# Substitutions in a nanobody modelled against a DUF1904 protein

The target was a DUF1904 domain-containing protein from Williamsoniiplasma.

Target sequence: MPTITISGIERKRMEDLYQEIDHISEMVNVHPTKLIFLFANDEVFSIEKTIYIQVEWKQRTDKEEIFAKYLKEFFKDDGDTVSVFFTDVNDKLFVNGRRMK

Starting nanobody, numbered sequentially along the chain: QVQLVESGGGLVQAGGSLRLSCAASGSIISGNTVGWYRQAPGKQREVVATSFRRGSKFYADSVKGRFTISRDNDKNTVDLQMNNLKPEDTADYYCRAGVNVGGGGAQGYWGQGTQVTVSS

This is the structural model for those sequences.
């Protein structure tokens, strides 16, 4: 279950991105019900106004670049820098008490 | 009922140009993100270009600088201008519109596709 956490944006922009879930689902080959978007509702302290995005998913190396570029274009007017960090999740994810593989 | 119809495909020589058009019933183009996708035989479908509802655009690296997506909300169309075409651009091209259905749901609508063949 891919999880996308975004810091440094307004709530409305997260809502706008969520409206793109259909296109994101197709791009990264993940069913929309498996995508989770987390609005961090925090402040990012950086020299350049940075939008910081953490993507936690089972390894999808072939999708990282296209997704990072998609997010960059989506947020290009929201900050000076769009930073996307991908984390490969291990097998210790439990959903409703069940280990996910 | 929402319908998307692609047109403008065909055979073209390398270096040539084609313009694809996606026409939709209702107002699905206005207010929604619309994308062009392509699928070559034996390959996975891939995004080519996206026109976001707020006006920004995304292009896959393989087409950036050669393809231009544009929308006309009054005509309810989204076009893909394809210039400097290459044999590797040969594929079925599909228009897809995503629609907000409320309650956290999303609905994707695909057109039937239009074939583009680029000969060397």
């Amino acid at each position: 279950m891919p999880t996308i956490t975004i810091s440094g944006i307004e709530r409305k922009r997260m809502e706008d991105l969520y409206q793109e879930i259909d296109h994101i689902s197709e791009m990264v080959n993940v069913h929309p019900t498996k995508l989770i978007f987390l609005f961090a509702n925090d402040e990012v302290f950086s020299i350049e106004k940075t939008i910081y995005i953490q993507v936690e998913w089972k390894q999808r190396t072939d999708k990282e670049e296209i997704f990072a570029k998609y997010l960059k274009e989506f947020f290009k007017d929201d900050g000076d820098t769009v930073s996307v960090f991908f984390t490969d999740v291990n097998d210790k994810l439990f959903v409703n008490g069940r280990r996910m593989k | 009922q929402v319908q998307l119809v692609e047109s403008g495909g065909g055979l073209v020589q390398a270096g040539g140009s084609l313009r694809l058009s996606c026409a939709a019933s209702g107002s699905i183009i206005s207010g929604n993100t619309v994308g062009w996708y392509r699928q070559a035989p034996g390959k996975q479908r891939e995004v080519v270009a996206t026109s976001f509802r707020r006006g920004s655009k995304f292009y896959a690296d393989s087409v950036k600088g050669r393809f231009t997506i544009s929308r006309d909300n009054d005509k309810n169309t989204v076009d893909l201008q394809m210039n400097n075409l290459k044999p590797e651009d040969t594929a079925d091209y599909y228009c897809r519109a995503g629609v907000n259905v409320g309650g956290g749901g999303a609905q994707g609508y695909w057109g039937q596709g239009t074939q583009v063949t680029v000969s060397s």

All structures and binding outcomes described here were computed, not measured.

## CDR3 and the target surface from Tyr18 to Glu26

In round 1, there was reason to expect that the nanobody substitution Asn100→Met would strengthen binding. The starting design could not be placed reliably on the target, whereas the variant settled with Met100, in CDR3, against the target's Tyr18, Gln19 and Ile21. A flexible, nonpolar side chain plausibly suited this partly hydrophobic patch, and it was carried forward.

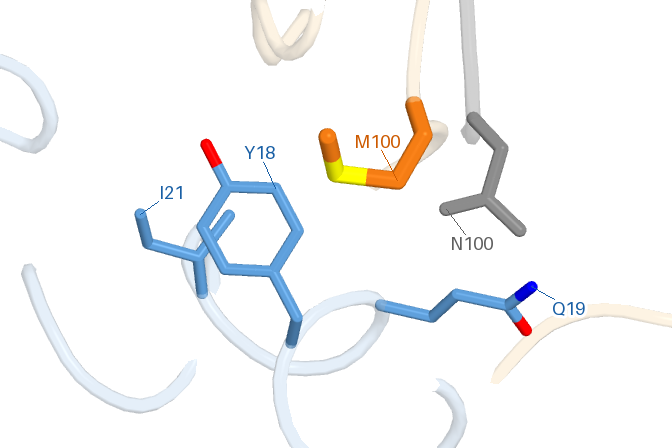
Asn100→Met beside the target's Tyr18, Gln19 and Ile21, with the old side chain gray, the new one orange and target residues blue. In every panel, a dashed line is a polar contact in that particular model; the description keeps to bonds found in a majority of the models.

Round 2 combined Lys57→Thr, Met100→Asn and Gln107→Glu, and predicted binding fell below that of the best design so far. Asn100 reached only Gln19 of the target patch, Glu107 gave up a faint contact with the target's Asp22, and position 57 still grazed its Glu73. Losing methionine was a likely contributor, though it was not isolated here.

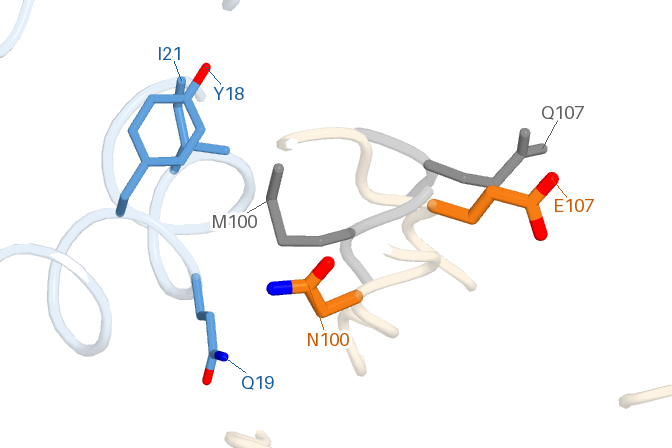
Met100→Asn and Gln107→Glu, with the target's Tyr18, Gln19 and Ile21.

According to the model, Arg96→Gln in round 3 greatly diminished binding. This CDR3 arginine had formed salt bridges with the target's Asp22 and Glu26 while lying against its His23. Neutral glutamine could not pair with those charges, and no reliable pose remained.

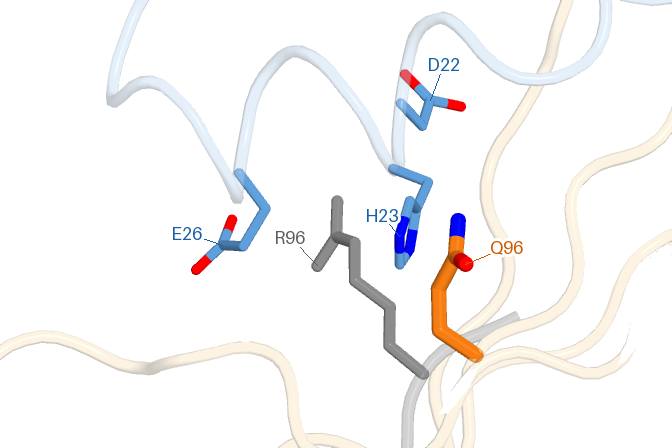
Arg96→Gln near the target's Asp22, His23 and Glu26.

In round 4, Arg96→Asn was also expected to make binding much weaker. Shorter still and likewise uncharged, asparagine left the complex unresolved, suggesting that polarity alone could not replace arginine.

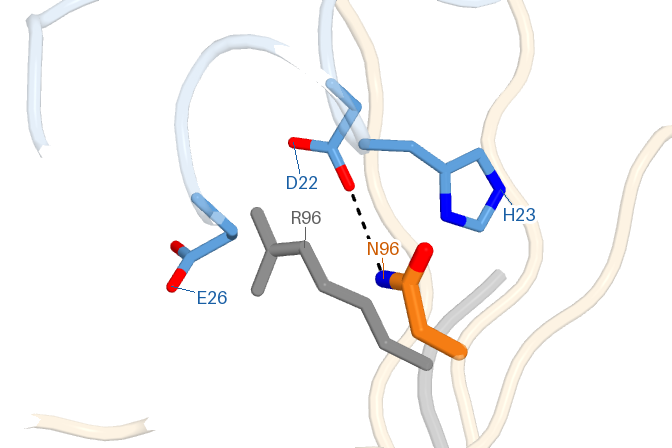
Arg96→Asn near the target's Asp22, His23 and Glu26.

## CDR1 and CDR2 around the target's His23 and Tyr70

Round 5 introduced Gly35→Asp in CDR1, and predicted binding deteriorated sharply, with no dependable pose. Gly35 had only brushed the target's His23, which explained little, although a side chain here may have crowded the interface or disturbed the fold.

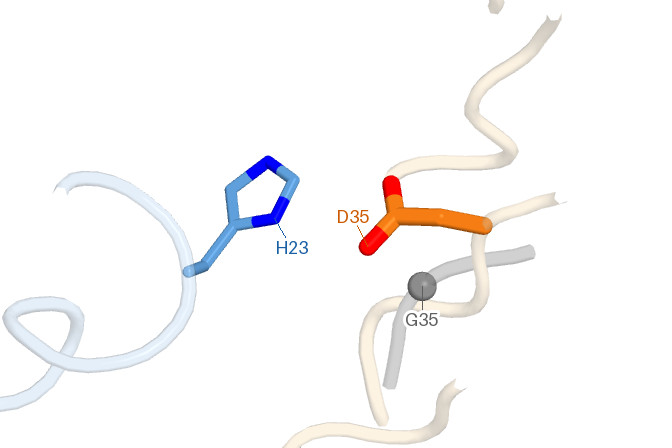
Gly35→Asp beside the target's His23.

Together, Arg53→His, Phe58→Glu and Gly104→Leu greatly reduced modelled binding in round 6, and the variant could not be positioned with confidence. Arg53 had hydrogen-bonded to the target's Gln19, and the Gly104 backbone to its Tyr18. Phe58 had rested on the target's Ile66, Lys69, Tyr70 and Glu73, where a carboxylate would plausibly replace aromatic packing with repulsion from Glu73.

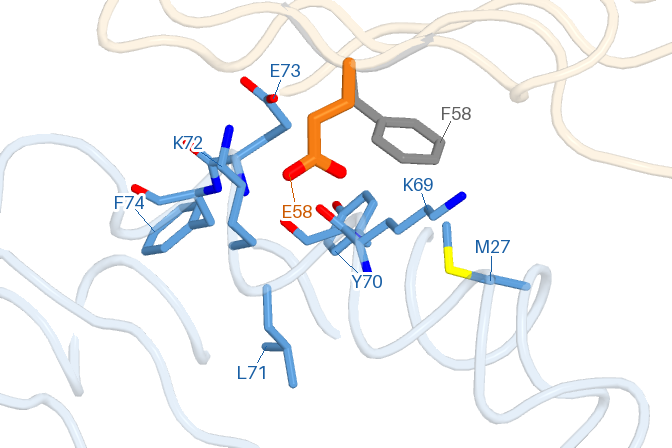
Phe58→Glu laid onto the earlier pose, with the target's Met27 and Lys69 through Phe74.

In round 7, Phe52→Ile, Gly104→Leu and Ala106→Ser were expected to strengthen binding. Ile52 kept the packing on the target's Tyr70 and Phe74, while Leu104 exchanged a backbone hydrogen bond to its Tyr18 for a glancing contact. Where Ala106 had scarcely touched, Ser106 hydrogen-bonded to the target backbone at Gln19 and Asp22. The backbones of nanobody Gly98 and Gly108 also bonded to the target's His23 and Asp22, respectively. These bonds may have outweighed the packing lost by nanobody Thr50, Arg54 and Met100. All three substitutions were kept.

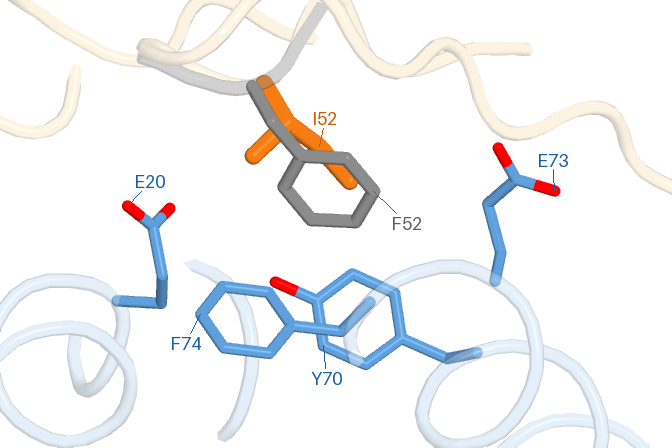
Phe52→Ile with the target's Glu20, Tyr70, Glu73 and Phe74.

## The CDR3 stem and its neighbours

Round 8 brought together Gly35→Arg, Arg96→His and Ala97→His, and predicted binding dropped far below the best design so far, without a credible pose. Histidine, short and mostly neutral, was unlikely to sustain the Arg96 salt bridges. The other substitutions added bulk where small residues had skimmed the target's His23.

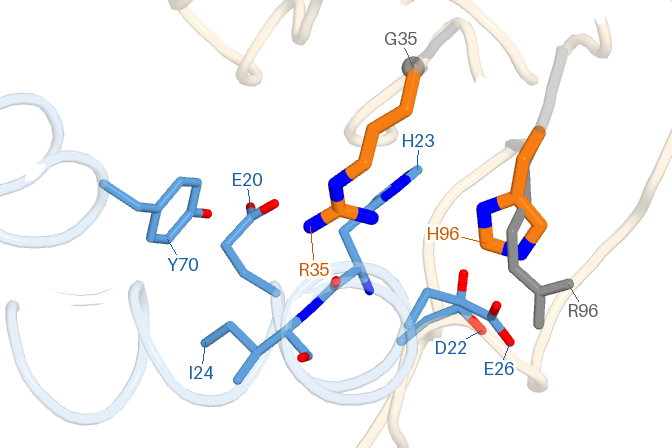
Arg96→His and Gly35→Arg laid onto the earlier pose, with the target's Glu20, Asp22, His23, Ile24, Glu26 and Tyr70.

Round 9 applied Arg96→Gln to the updated design, and the model again indicated much weaker binding. The pose was lost, so the newer hydrogen bonds apparently could not compensate for the salt bridges to the target's Asp22 and Glu26.

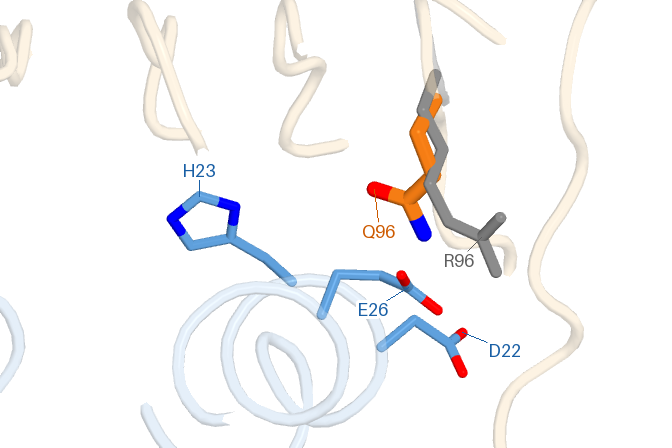
Arg96→Gln with the target's Asp22, His23 and Glu26.

In round 10, there was reason to expect that Lys57→Phe, Phe58→Leu and Gly98→Ser would weaken binding greatly. Phe57 remained peripheral, and the smaller Leu58 no longer reached the target's Met27. Ser98 bonded to the target's Asp22 and His23 backbone, but nanobody Arg96 stopped packing on both residues and Thr33 lost its backbone bond to His23. The new contacts may have displaced more useful ones.

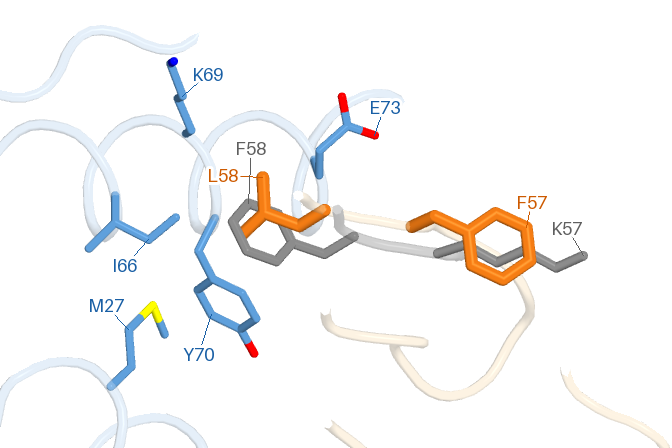
Phe58→Leu and Lys57→Phe, with the target's Met27, Ile66, Lys69, Tyr70 and Glu73.

Round 11 made Gly98→Arg alone, and computed binding deteriorated severely, leaving no trustworthy placement. Gly98 had bonded to the target's His23 through its backbone, a close approach that probably left little room for a side chain.

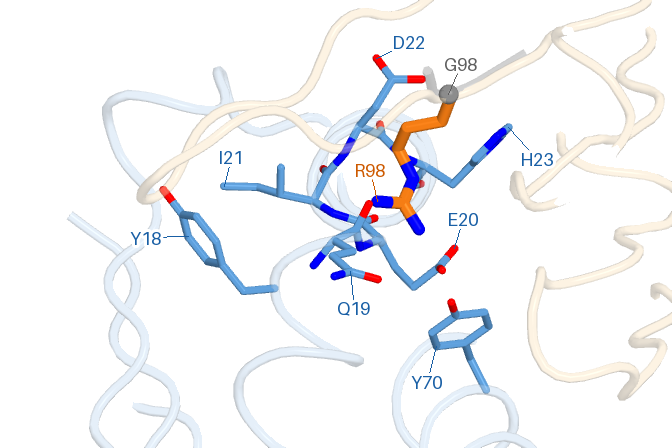
Gly98→Arg laid onto the earlier pose, with the target's Tyr18 through His23 and Tyr70.

## CDR2, CDR1 and the target's Glu20, Glu73 and Phe74

According to the model, Ser56→Asn in round 12 likely enhanced binding. Serine had only skimmed the target's Glu73 and Lys76. The longer asparagine packed on Glu73 and hydrogen-bonded to its backbone, and nanobody Phe58 gained contact with the same residue. The amide's extra reach was the probable benefit, and Asn56 was retained.

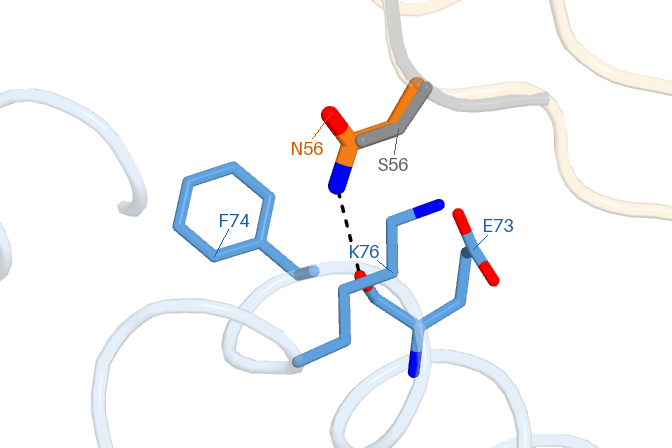
Ser56→Asn with the target's Glu73, Phe74 and Lys76.

In round 13, Ile52→Phe, Arg96→Gln and Gly98→Leu were expected to make binding far weaker. Phe52 extended its packing to the target's Glu20 and Glu73, and Leu98 lay against its Glu20 and His23. However, Gln96 offered only a hydrogen bond to His23 in place of the salt bridges, and nanobody Thr33, Asn56 and Phe58 all lost contacts. Earlier rounds made positions 96 and 98 the likelier causes.

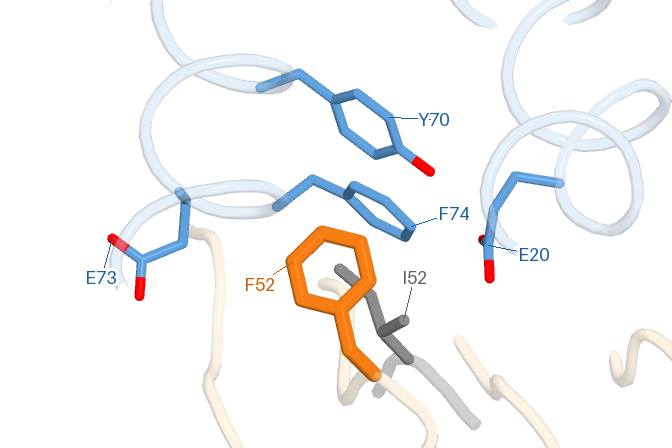
Ile52→Phe among the target's Glu20, Tyr70, Glu73 and Phe74.

Round 14 combined Val34→Ala, Ile52→Tyr and Ser106→Ile, and predicted binding fell steeply, with no convincing pose. Ile106 lacked a hydroxyl for bonding to the target backbone, while Tyr52 brought one toward the target's Tyr70 and Phe74. Val34 had hardly met the target, so alanine may have acted through the fold. These effects could not be separated.

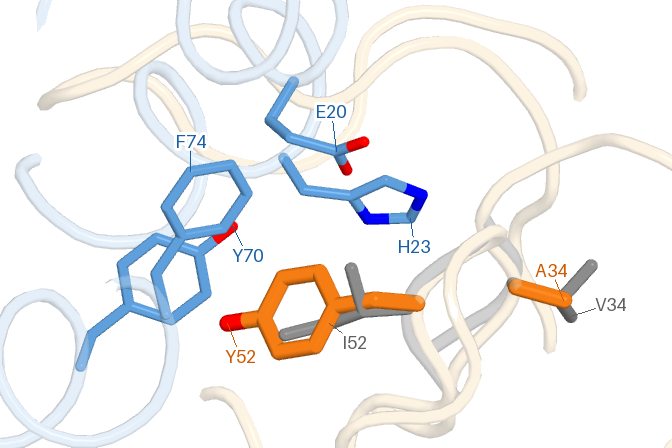
Ile52→Tyr and Val34→Ala laid onto the earlier pose, with the target's Glu20, His23, Tyr70 and Phe74.

In round 15, Thr33→Gln, Gly105→Trp and Gln107→Asn greatly diminished modelled binding, and placement again became uncertain. Thr33 had packed on and hydrogen-bonded to the target's Glu20 and His23, a snug site that glutamine may have overfilled. Nanobody positions 105 and 107 had made only slight contacts.

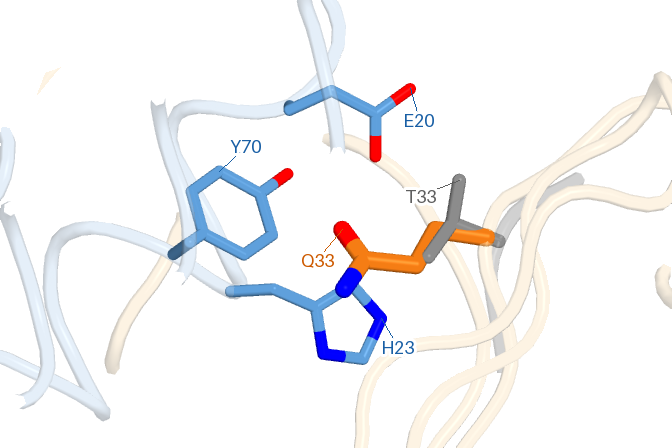
Thr33→Gln laid onto the earlier pose, with the target's Glu20, His23 and Tyr70.

In round 16, there was reason to expect that Thr33→Ser, Ile52→Phe and Gly105→Arg would strengthen binding. Ser33 packed less but preserved both hydrogen bonds, Phe52 spanned the target's Glu20, Tyr70, Glu73 and Phe74, and Arg105 made no lasting contact. The salt bridge to the target's Glu26 passed from nanobody Arg96 to framework Arg45. Thr50 regained the target's Tyr70, although Asn56 packed less and Arg53 approached the like-charged target Lys12. Broader aromatic packing may have helped, but no substitution was isolated, and all three were carried forward.

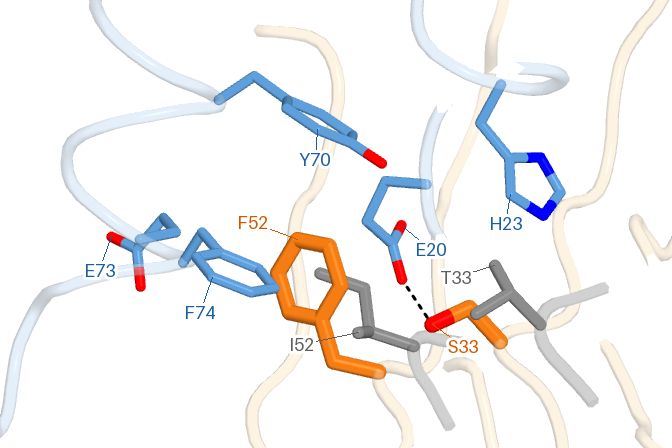
Ile52→Phe and Thr33→Ser, with the target's Glu20, His23, Tyr70, Glu73 and Phe74.

Round 17 introduced Thr50→Asn in CDR2, and predicted binding held about steady. Asparagine packed on the target's Tyr70 as threonine had, while nanobody Phe58 slipped off its Met27. Thr50 was retained.

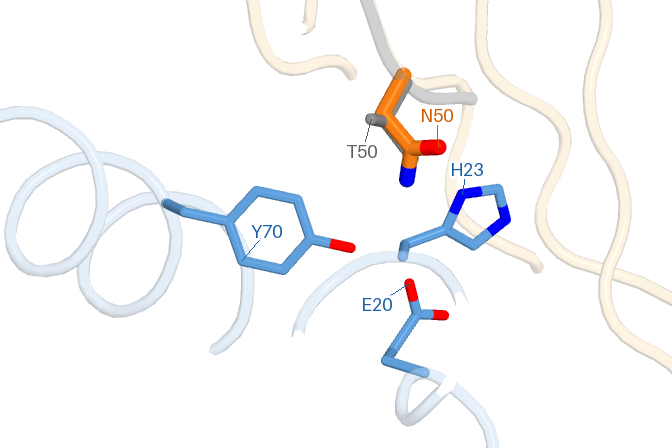
Thr50→Asn with the target's Glu20, His23 and Tyr70.

## The interface as a whole

The best design came from round 16, with a confidently modelled interface and far stronger predicted binding than the start. It carried Thr33→Ser, Ser56→Asn, Asn100→Met, Gly104→Leu, Gly105→Arg and Ala106→Ser.

Final sequence: QVQLVESGGGLVQAGGSLRLSCAASGSIISGNSVGWYRQAPGKQREVVATSFRRGNKFYADSVKGRFTISRDNDKNTVDLQMNNLKPEDTADYYCRAGVMVGGLRSQGYWGQGTQVTVSS

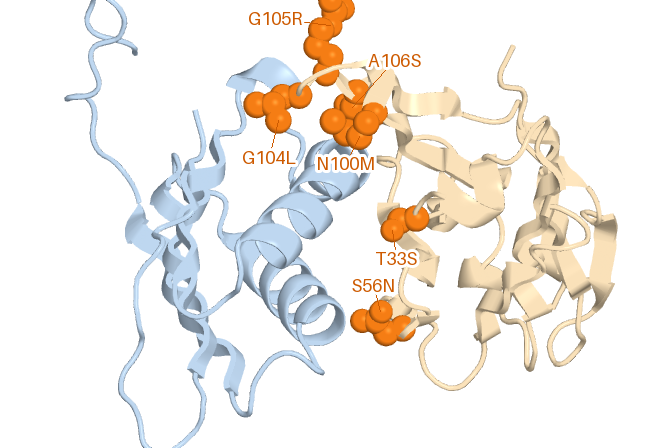
The final complex, with the target pale blue, the nanobody pale orange and side chains differing from the start as orange spheres.

The predictions favored long, positively charged side chains facing the target's Asp22 and Glu26, supplied by nanobody Arg96 and Arg45. They favored hydrophobic packing from Phe52 and Phe58 around the target's Tyr70, with isoleucine also accommodated at 52, and from Met100 near its Tyr18. An amide at 56 suited the target backbone at Glu73 and Phe74, and small hydroxyl side chains at 33 and 106 suited its Glu20 and Asp22, although those two were never tested alone. Nanobody Arg53, Arg54 and Asp61 added salt bridges to the target's Asp16, Asp78 and Lys69, respectively, each also lying near a like charge.

The predictions most clearly disfavored replacing Arg96 or adding side chains at Gly35 and Gly98, beside the target's His23. On weaker evidence from combined substitutions, they also disfavored giving up the aromatic ring at 58 or enlarging the residues at 33 and 106.